# Shaping a nanobody against a parvovirus VP1-like protein

## The starting design and how it sits

The starting design is a nanobody (VHH) modelled against a parvovirus coat protein VP1-like protein from Bacillales. Nothing here is measured: all structures and outcomes are computed predictions.

Target: MQRRRRAGKGLCYPGYNWCGPGCSGPWGPTNQVDSCCKKHDDCYKRFGPTKQCDEMLLNCLQSQINPRTKMGRDARLFYNVMRLRYDLR

Starting nanobody: QVQLQESGGGLVQAGGSLRLSCTTSGRTSRIFMISWFRQAPGEEREFVGAIMRIPGNTDYADSVKGRFTISRDNAKNTFYLQMNSLKTEDTAVYYCAASVYFFGSKEPEYDYWGQGTQVTVSS

Computed backbone of the complex, before any changes:
Amino acid sequence: MQRRRRAGKGLCYPGYNWCGPGCSGPWGPTNQVDSCCKKHDDCYKRFGPTKQCDEMLLNCLQSQINPRTKMGRDARLFYNVMRLRYDLR
Amino acid sequence: QVQLQESGGGLVQAGGSLRLSCTTSGRTSRIFMISWFRQAPGEEREFVGAIMRIPGNTDYADSVKGRFTISRDNAKNTFYLQMNSLKTEDTAVYYCAASVYFFGSKEPEYDYWGQGTQVTVSS
């Protein structure tokens, strides 16, 4: 009964517990980029989907961009995704 | 901006297989996730499974895990739901839906939906 009330499920980007559509734990962040996503999710929980929460995510991700690591390439991807949404708002 | 169209539904005997297609068009680069839902008469809409467009990872509802597989076509903007070992309980209208939002702690928002395709599983 309780499971049928969940109309949709989120999906986490591989390797992350907090990055992805509807992806919000319950485990701790797996790396520093995942920590950025968790802080953003926490910001949304506290304040709603504000531009300020989105700016915090952009700044956090930007510092992690690195073409030489998977985490750094993921940070680039996630940054570009959020930047597109942020610029449209 | 994004259009979705399901196809491939029909009547099939229990134990049989059917493949549904979800063809996407428009600004398809905005799609981060495609999900399949189903709704039987008098019931709430039920999540079936999802695929991230990139990198292609999937997840499924417990009721279909091991029987249903979601995939995508590399050259086409099309996603598939392969349904095997069908049961009468799988009878429903099946919808594909697109999420264009990557971030958020809530269940994903699905802004774009197909019209649905009927799947009927006879005993």
């Amino acid at each position: 009964m309780q499971r049928r009330r969940r109309a949709g499920k989120g999906l986490c980007y591989p390797g992350y517990n907090w990055c992805g559509p509807g992806c919000s734990g319950p485990w701790g962040p797996t790396n520093q980029v995942d920590s950025c996503c968790k802080k953003h999710d926490d910001c949304y929980k506290r304040f709603g989907p504000t531009k300020q929460c989105d700016e915090m995510l952009l700044n956090c991700l930007q510092s992690q961009i690195n073409p030489r690591t998977k985490m750094g390439r993921d940070a680039r991807l996630f940054y570009n995704v959020m930047r597109l949404r942020y610029d449209l708002r | 901006q994004v259009q979705l169209q399901e196809s491939g539904g029909g009547l099939v005997q229990a134990g049989g297989s059917l493949r549904l297609s979800c063809t996407t068009s428009g600004r398809t680069s905005r799609i981060f996730m495609i999900s399949w839902f189903r709704q039987a008469p008098g019931e709430e809409r039920e999540f079936v499974g999802a695929i991230m467009r990139i990198p292609g990872n999937t997840d499924y509802a417990d009721s279909v895990k091991g029987r249903f597989t979601i995939s995508r076509d590399n050259a086409k903007n099309t996603f598939y739901l392969q349904m095997n070992s069908l049961k009468t309980e799988d009878t429903a209208v099946y919808y594909c839906a697109a999420s264009v939002y990557f971030f958020g702690s809530k269940e994903p928002e699905y802004d774009y939906w197909g019209q649905g395709t009927q799947v009927t599983v006879s005993s």

Residues are numbered sequentially along each chain, not by an antibody scheme. The nanobody's binding loops, CDR1 to CDR3, cover a target loop and the neighbouring helices. Its Met33, Met52 and Pro55 lie on a loop patch formed by target Leu11, Tyr13, Pro14 and Pro21, while its Asn57 hydrogen-bonds to the backbone of target Cys12. In CDR3, Phe102 bridges loop and helix, and Phe103 sits among helical residues. Framework residues Phe37 and Phe47 rest near target Gly8.

Each step makes one or more swaps in the nanobody and is compared with the baseline, the best design so far. Swaps carry forward only where stated.

## Around the target's helices and adjoining loop

What happens with Ala50 to Leu, Ile54 to Asn and Ser105 to Tyr?

The step is predicted to be deleterious. The original residues only graze target Leu11, Tyr13 and Ser24, respectively. The variant has no reliable placement, so its contacts are unknown and no single swap can be blamed.

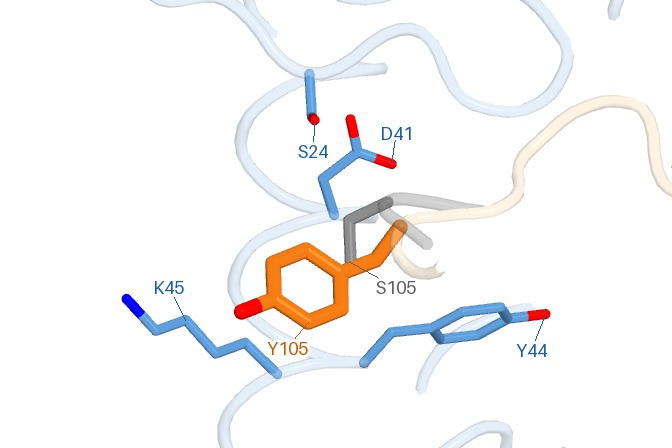
Ser105 to Tyr, with the old side chain in gray, the new in orange, and target Ser24, Asp41, Tyr44 and Lys45 in blue. Here and below, any dashes link polar atoms that lie close in one sampled model; only those that persist from model to model count as bonds in the text.

How does the design respond to Arg30 to Ile, Ile54 to Val and Tyr101 to Ile?

The modelled interface deteriorates. In the baseline, Arg30 has no steady partner, Ile54 brushes target Tyr13, and Tyr101 lies against target Arg85. Losing an aromatic face beside arginine may matter, but the swaps come together and the new pose is uncertain.

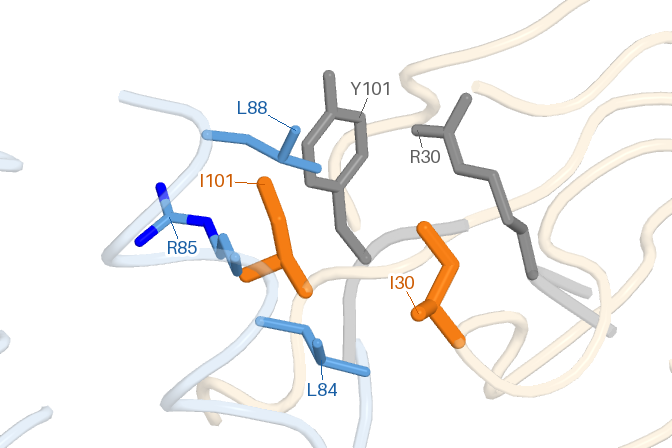
Tyr101 to Ile and Arg30 to Ile, with target Leu84, Arg85 and Leu88.

What does Phe103 to Ser do in CDR3?

It is predicted to be deleterious. The ring nestles among target Cys37, His40, Leu57, Phe78, Val81 and Met82, whereas serine meets only target Tyr44. Nearby contacts rearrange, and the nanobody's Gly104 gains a backbone hydrogen bond to target Asp41. That apparently cannot compensate for vacating a largely hydrophobic pocket.

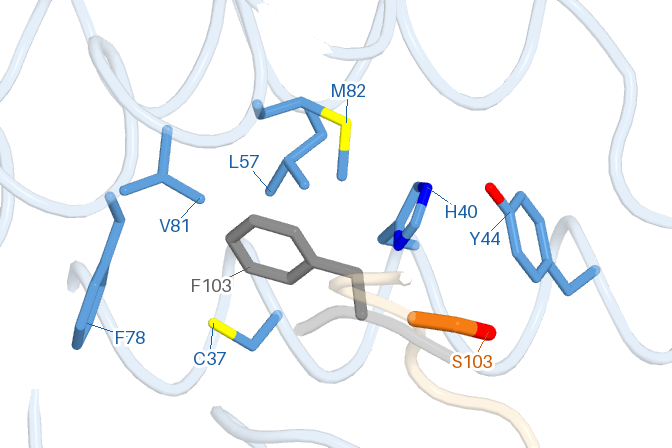
Phe103 to Ser, with target Tyr44, Leu57, Phe78 and Met82.

What follows from Asp59 to Glu, Phe103 to Ile and Gly104 to Phe?

The modelled interface deteriorates, with no dependable pose. Beforehand, Asp59 skims target Leu11, Phe103 occupies the helical pocket, and Gly104 grazes target Asp41 and Tyr44. Isoleucine may fill the pocket poorly, or a ring replacing glycine may crowd its rim.

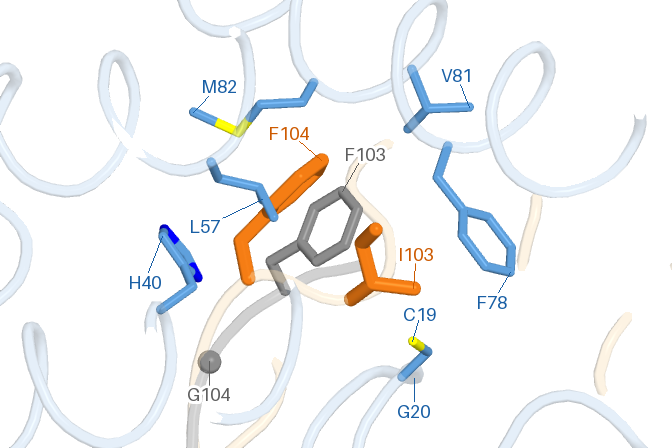
Phe103 to Ile and Gly104 to Phe, with target His40, Leu57 and Phe78.

How do Asn57 to Val, Phe102 to Leu and Ser105 to Lys fare?

Together they are predicted to be deleterious, and the pose is unresolved. Valine cannot make asparagine's side-chain hydrogen bonds, so the link to target Cys12 is at risk. Leucine offers less surface to target Tyr13, Pro21 and Phe78, and lysine adds charge near target Ser24. Any of these could contribute.

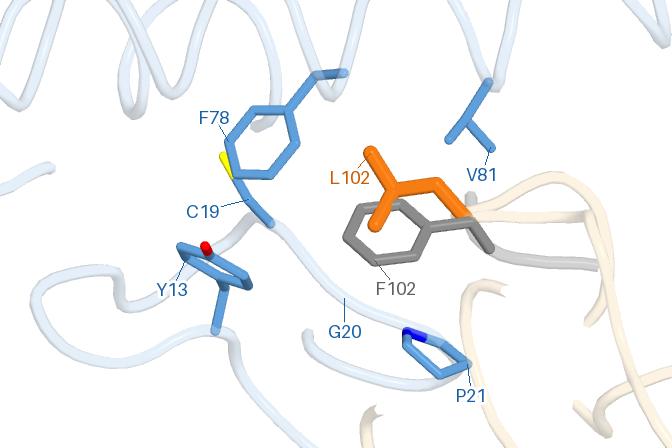
Phe102 to Leu, with target Tyr13, Pro21, Phe78 and Val81.

## The loop patch around target Leu11 and Pro21

What is the effect of Met52 to Glu in CDR2?

It is predicted to be strongly deleterious. Methionine lies against target Leu11, Tyr13 and Pro21, while the glutamate variant cannot be placed reliably. The likely reason is the cost of taking a carboxylate out of water and onto a nonpolar patch.

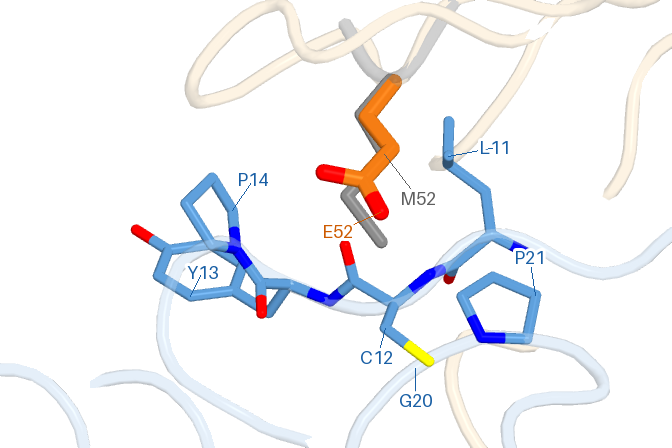
Met52 to Glu, laid onto the earlier design's pose, with target Leu11, Tyr13 and Pro21.

Where does Phe102 to Arg lead?

The modelled interface deteriorates sharply. Phenylalanine spans target Tyr13, Cys19, Gly20 and Pro21 in the loop and target Phe78 and Val81 on a helix. Arginine yields no trustworthy pose, probably because its charged tip suits this hydrophobic junction poorly.

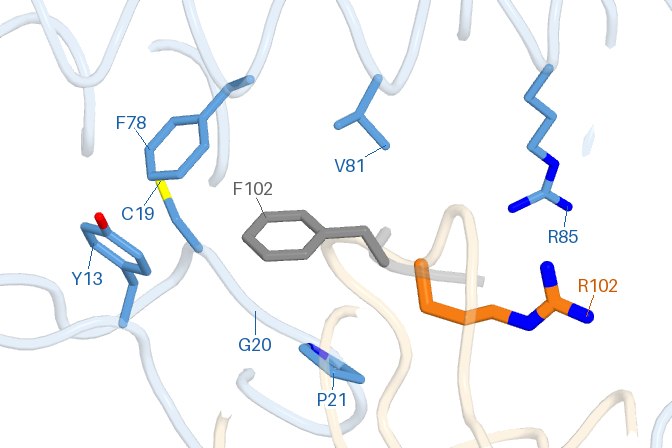
Phe102 to Arg, with target Tyr13, Pro21, Phe78 and Arg85.

What comes of Met33 to Arg, Asn57 to Ser and Asp59 to Glu?

The step is predicted to be strongly deleterious, leaving the placement uncertain. Arginine brings charge where Met33 covers target Leu11 and Pro21, and serine may be too short to reach target Cys12. Glutamate lengthens an acid beside target Leu11. Their separate effects are unknown.

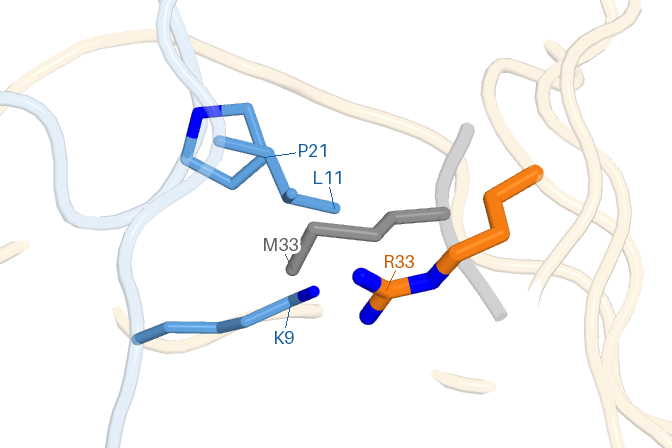
Met33 to Arg, with target Lys9, Leu11 and Pro21.

How does Asp59 to Leu compare with the baseline?

The modelled interface deteriorates. Aspartate makes only glancing contact with target Leu11, so leucine might seem a natural partner, yet the variant finds no convincing pose. The contacts do not explain this result.

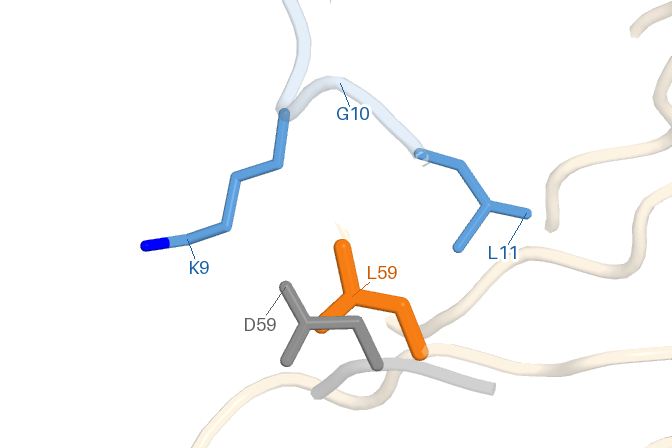
Asp59 to Leu, with target Lys9, Gly10 and Leu11.

What does Ser99 to Thr do at the start of CDR3?

It is predicted to be beneficial, and Thr99 joins the baseline. Serine has no steady contact, whereas threonine just reaches target Pro21. Its extra methyl group may add a little nonpolar contact or steady CDR3 while preserving the hydroxyl.

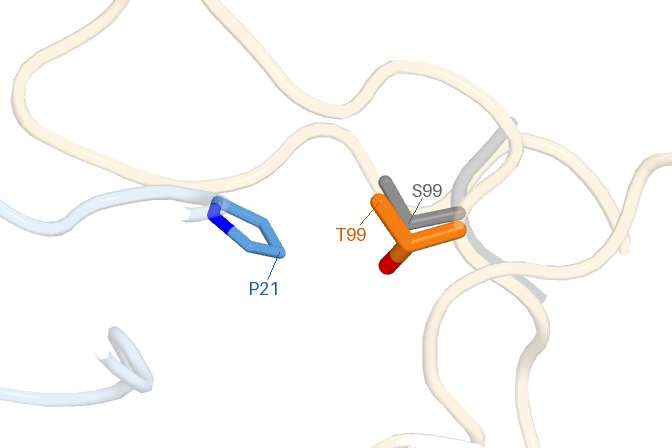
Ser99 to Thr, with target Pro21.

What happens with Met52 to Leu?

The swap is predicted to be deleterious. Leucine keeps methionine's partners, target Leu11, Tyr13 and Pro21, and the nanobody's Arg30 gains contact with target Leu88. The contacts alone do not account for the decline; perhaps a branched side chain conforms less closely to the patch.

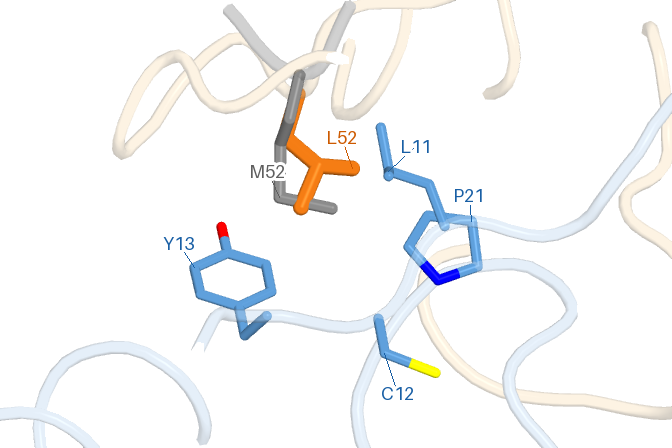
Met52 to Leu, with target Leu11, Cys12, Tyr13 and Pro21.

## CDR1 and its neighbours

How does the design respond to Phe32 to Tyr, Met33 to Trp and Pro55 to Trp?

The modelled interface deteriorates greatly. In the baseline, Phe32 meets target Val81, Met33 covers target Leu11 and Pro21, and Pro55 rests on target Tyr13 and Pro14. Every replacement is larger, so crowding is plausible, though there is no reliable pose to confirm it.

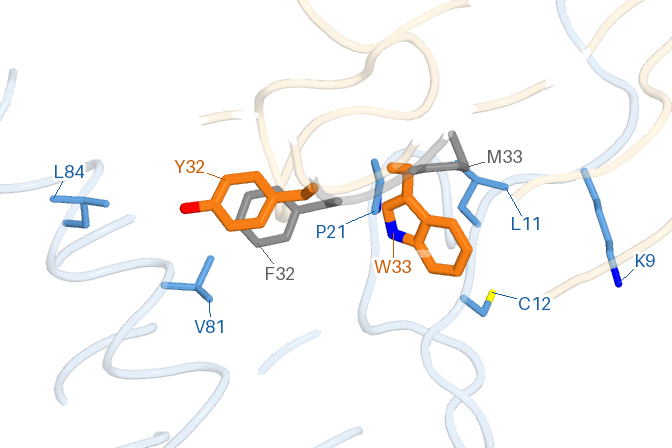
Met33 to Trp and Phe32 to Tyr, with target Leu11, Pro21 and Val81.

What follows from Met33 to Arg, Val100 to Leu and Tyr101 to Met?

The step is predicted to be strongly deleterious, and the new contacts cannot be read. Val100 has no steady partner beforehand, while Tyr101 leans on target Arg85. Both steps containing Arg33 fare very poorly, which suggests that charge is unwelcome by target Leu11 and Pro21, although neither isolates it.

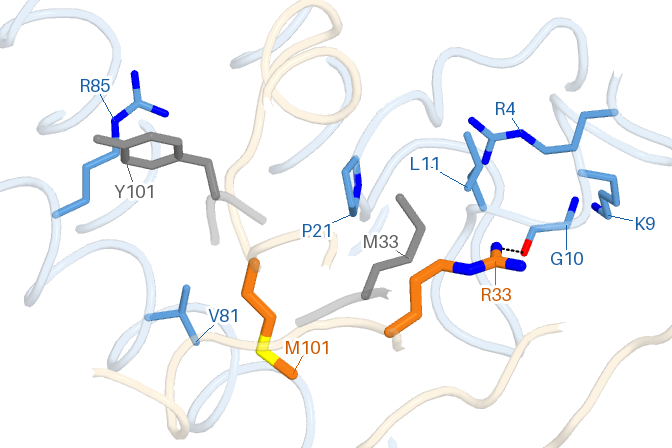
Met33 to Arg and Tyr101 to Met, with target Leu11, Pro21 and Arg85.

What is the effect of Phe32 to His?

The modelled interface improves, and His32 is carried forward with Thr99. Both rings rest against target Val81, so the contacts offer no clear explanation. A smaller, more polar ring may suit a position that could be partly exposed to water.

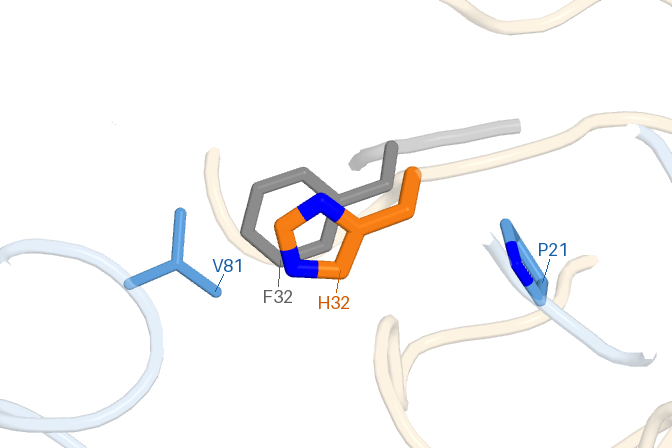
Phe32 to His, with target Pro21 and Val81.

## CDR2 and CDR3 across the site

Where do Pro55 to Ala, Ser105 to Phe and Glu109 to Arg lead?

They are predicted to be strongly beneficial, and all enter the baseline. Ala55 retains proline's contacts with target Tyr13 and Pro14. Where Ser105 skims target Gly22, Cys23 and Ser24, Phe105 lies against target Tyr44 and Pro49, both natural partners for an aromatic ring. Position 109 has no steady contact before or after.

Elsewhere, the nanobody's Ile54 reaches target Leu77, and its Val100 and Gly104 backbones hydrogen-bond to target Arg85 and Asp41, respectively, while its Phe102 loses contact with target Cys19. The new aromatic packing is a plausible contributor, but the credit belongs to the set.

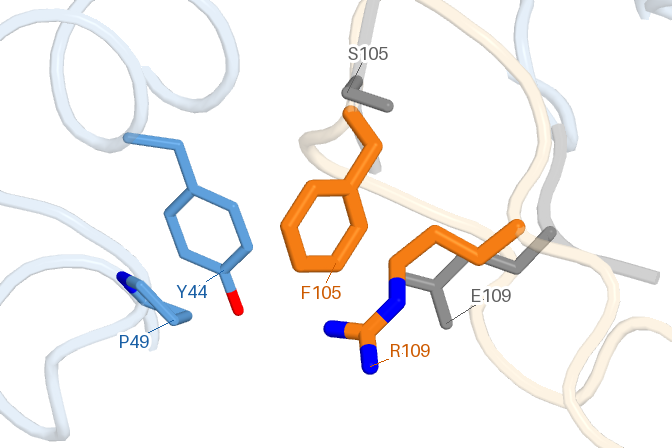
Ser105 to Phe and Glu109 to Arg, with target Tyr44 and Pro49.

How does Phe103 to Tyr fare?

The modelled interface deteriorates sharply. Phenylalanine sits among target Cys37, Leu57, Phe78, Val81 and Met82, while tyrosine leaves the pose in doubt. Only a hydroxyl is added, suggesting that the pocket lacks either room or a hydrogen-bond partner for it.

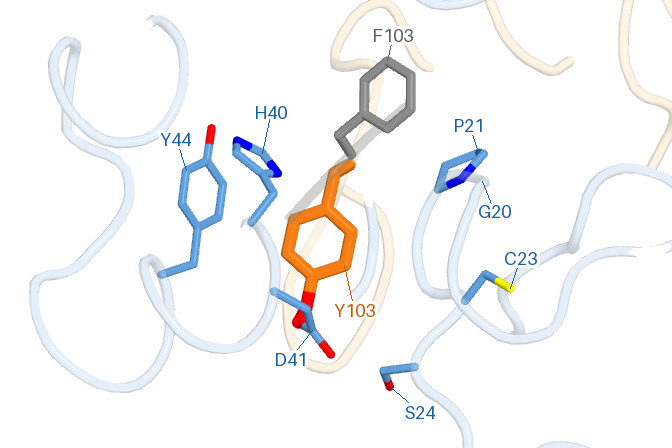
Phe103 to Tyr, with target Pro21, His40, Asp41 and Tyr44.

What comes of Pro108 to Asn in CDR3?

It is predicted to be deleterious. Proline fits against target Lys9, Gly10 and Gly22, but asparagine only brushes that area, and the nanobody's Met52 loses contact with target Pro21. The rigid ring probably both covers this glycine-rich surface and holds CDR3 in shape.

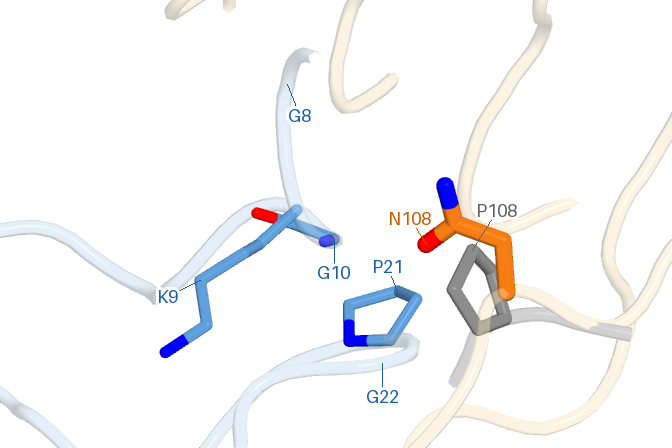
Pro108 to Asn, with target Lys9, Gly10, Pro21 and Gly22.

What does Met52 to Phe do?

The modelled interface deteriorates greatly. Phenylalanine still meets target Leu11, Cys12, Tyr13 and Pro21, but the nanobody shifts. Despite some new loop contacts, its Ala55 leaves target Pro14, and its hydrogen bonds from Asn57 to target Cys12 and Val100 to target Arg85 disappear. The rigid ring seems to fit only by displacing the wider interface.

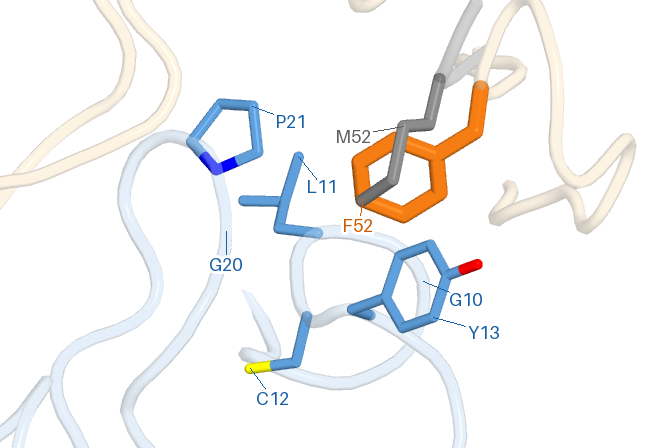
Met52 to Phe, with target Leu11, Cys12, Tyr13 and Pro21.

What happens with Ile51 to Asp, Val100 to Trp and Gly104 to Tyr?

The step is predicted to be strongly deleterious, with no credible placement. In the baseline, Ile51 grazes target Leu11, while the Val100 and Gly104 backbones bond to target Arg85 and Asp41. Large rings may obstruct those bonds, and aspartate may unsettle CDR2, but the causes cannot be separated.

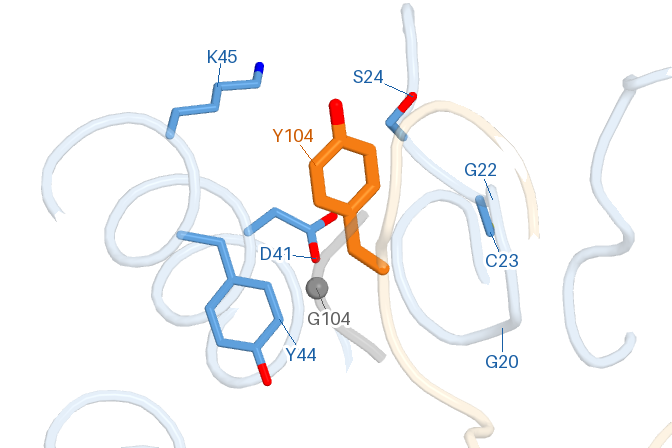
Gly104 to Tyr, with target Ser24, Asp41, Tyr44 and Lys45.

## The whole interface

The best design overall carries Phe32 to His, Pro55 to Ala, Ser99 to Thr, Ser105 to Phe and Glu109 to Arg. It ranks far above the start, and its interface is predicted with confidence.

Final nanobody: QVQLQESGGGLVQAGGSLRLSCTTSGRTSRIHMISWFRQAPGEEREFVGAIMRIAGNTDYADSVKGRFTISRDNAKNTFYLQMNSLKTEDTAVYYCAATVYFFGFKEPRYDYWGQGTQVTVSS

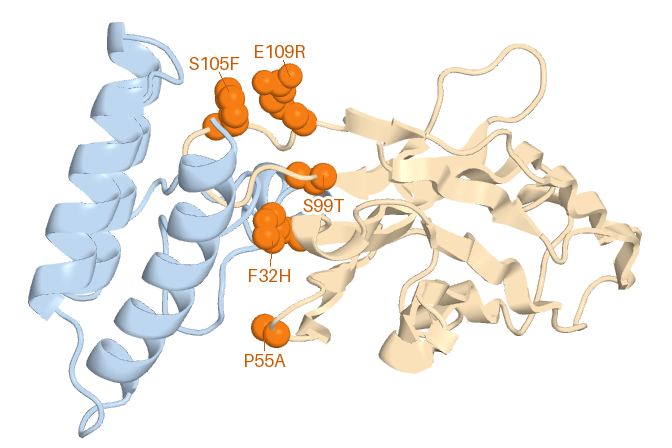
The final complex, with the target in pale blue, the nanobody in pale orange, and side chains that differ from the start as orange spheres.

The predictions favor an aromatic core in CDR3: Phe102 between the target's loop and helix, and Phe103 in the hydrophobic helical pocket. Over target Leu11 and Pro21, they favor flexible, nonpolar methionine at nanobody position 52 and, on evidence from combined swaps, at position 33. Proline at 108, threonine at 99 and histidine at 32 each outperform the alternative compared singly.

Around that core, the favored nanobody places Phe105 against target Tyr44 and Pro49 and forms hydrogen bonds through Asn57 and the backbones of Val100 and Gly104. The predictions disfavor charge at nanobody positions 52 and 102, branching or a ring at 52, and either serine or tyrosine at 103. Less certainly, they also argue against bulk in place of Gly104 and against a large or charged replacement for Met33.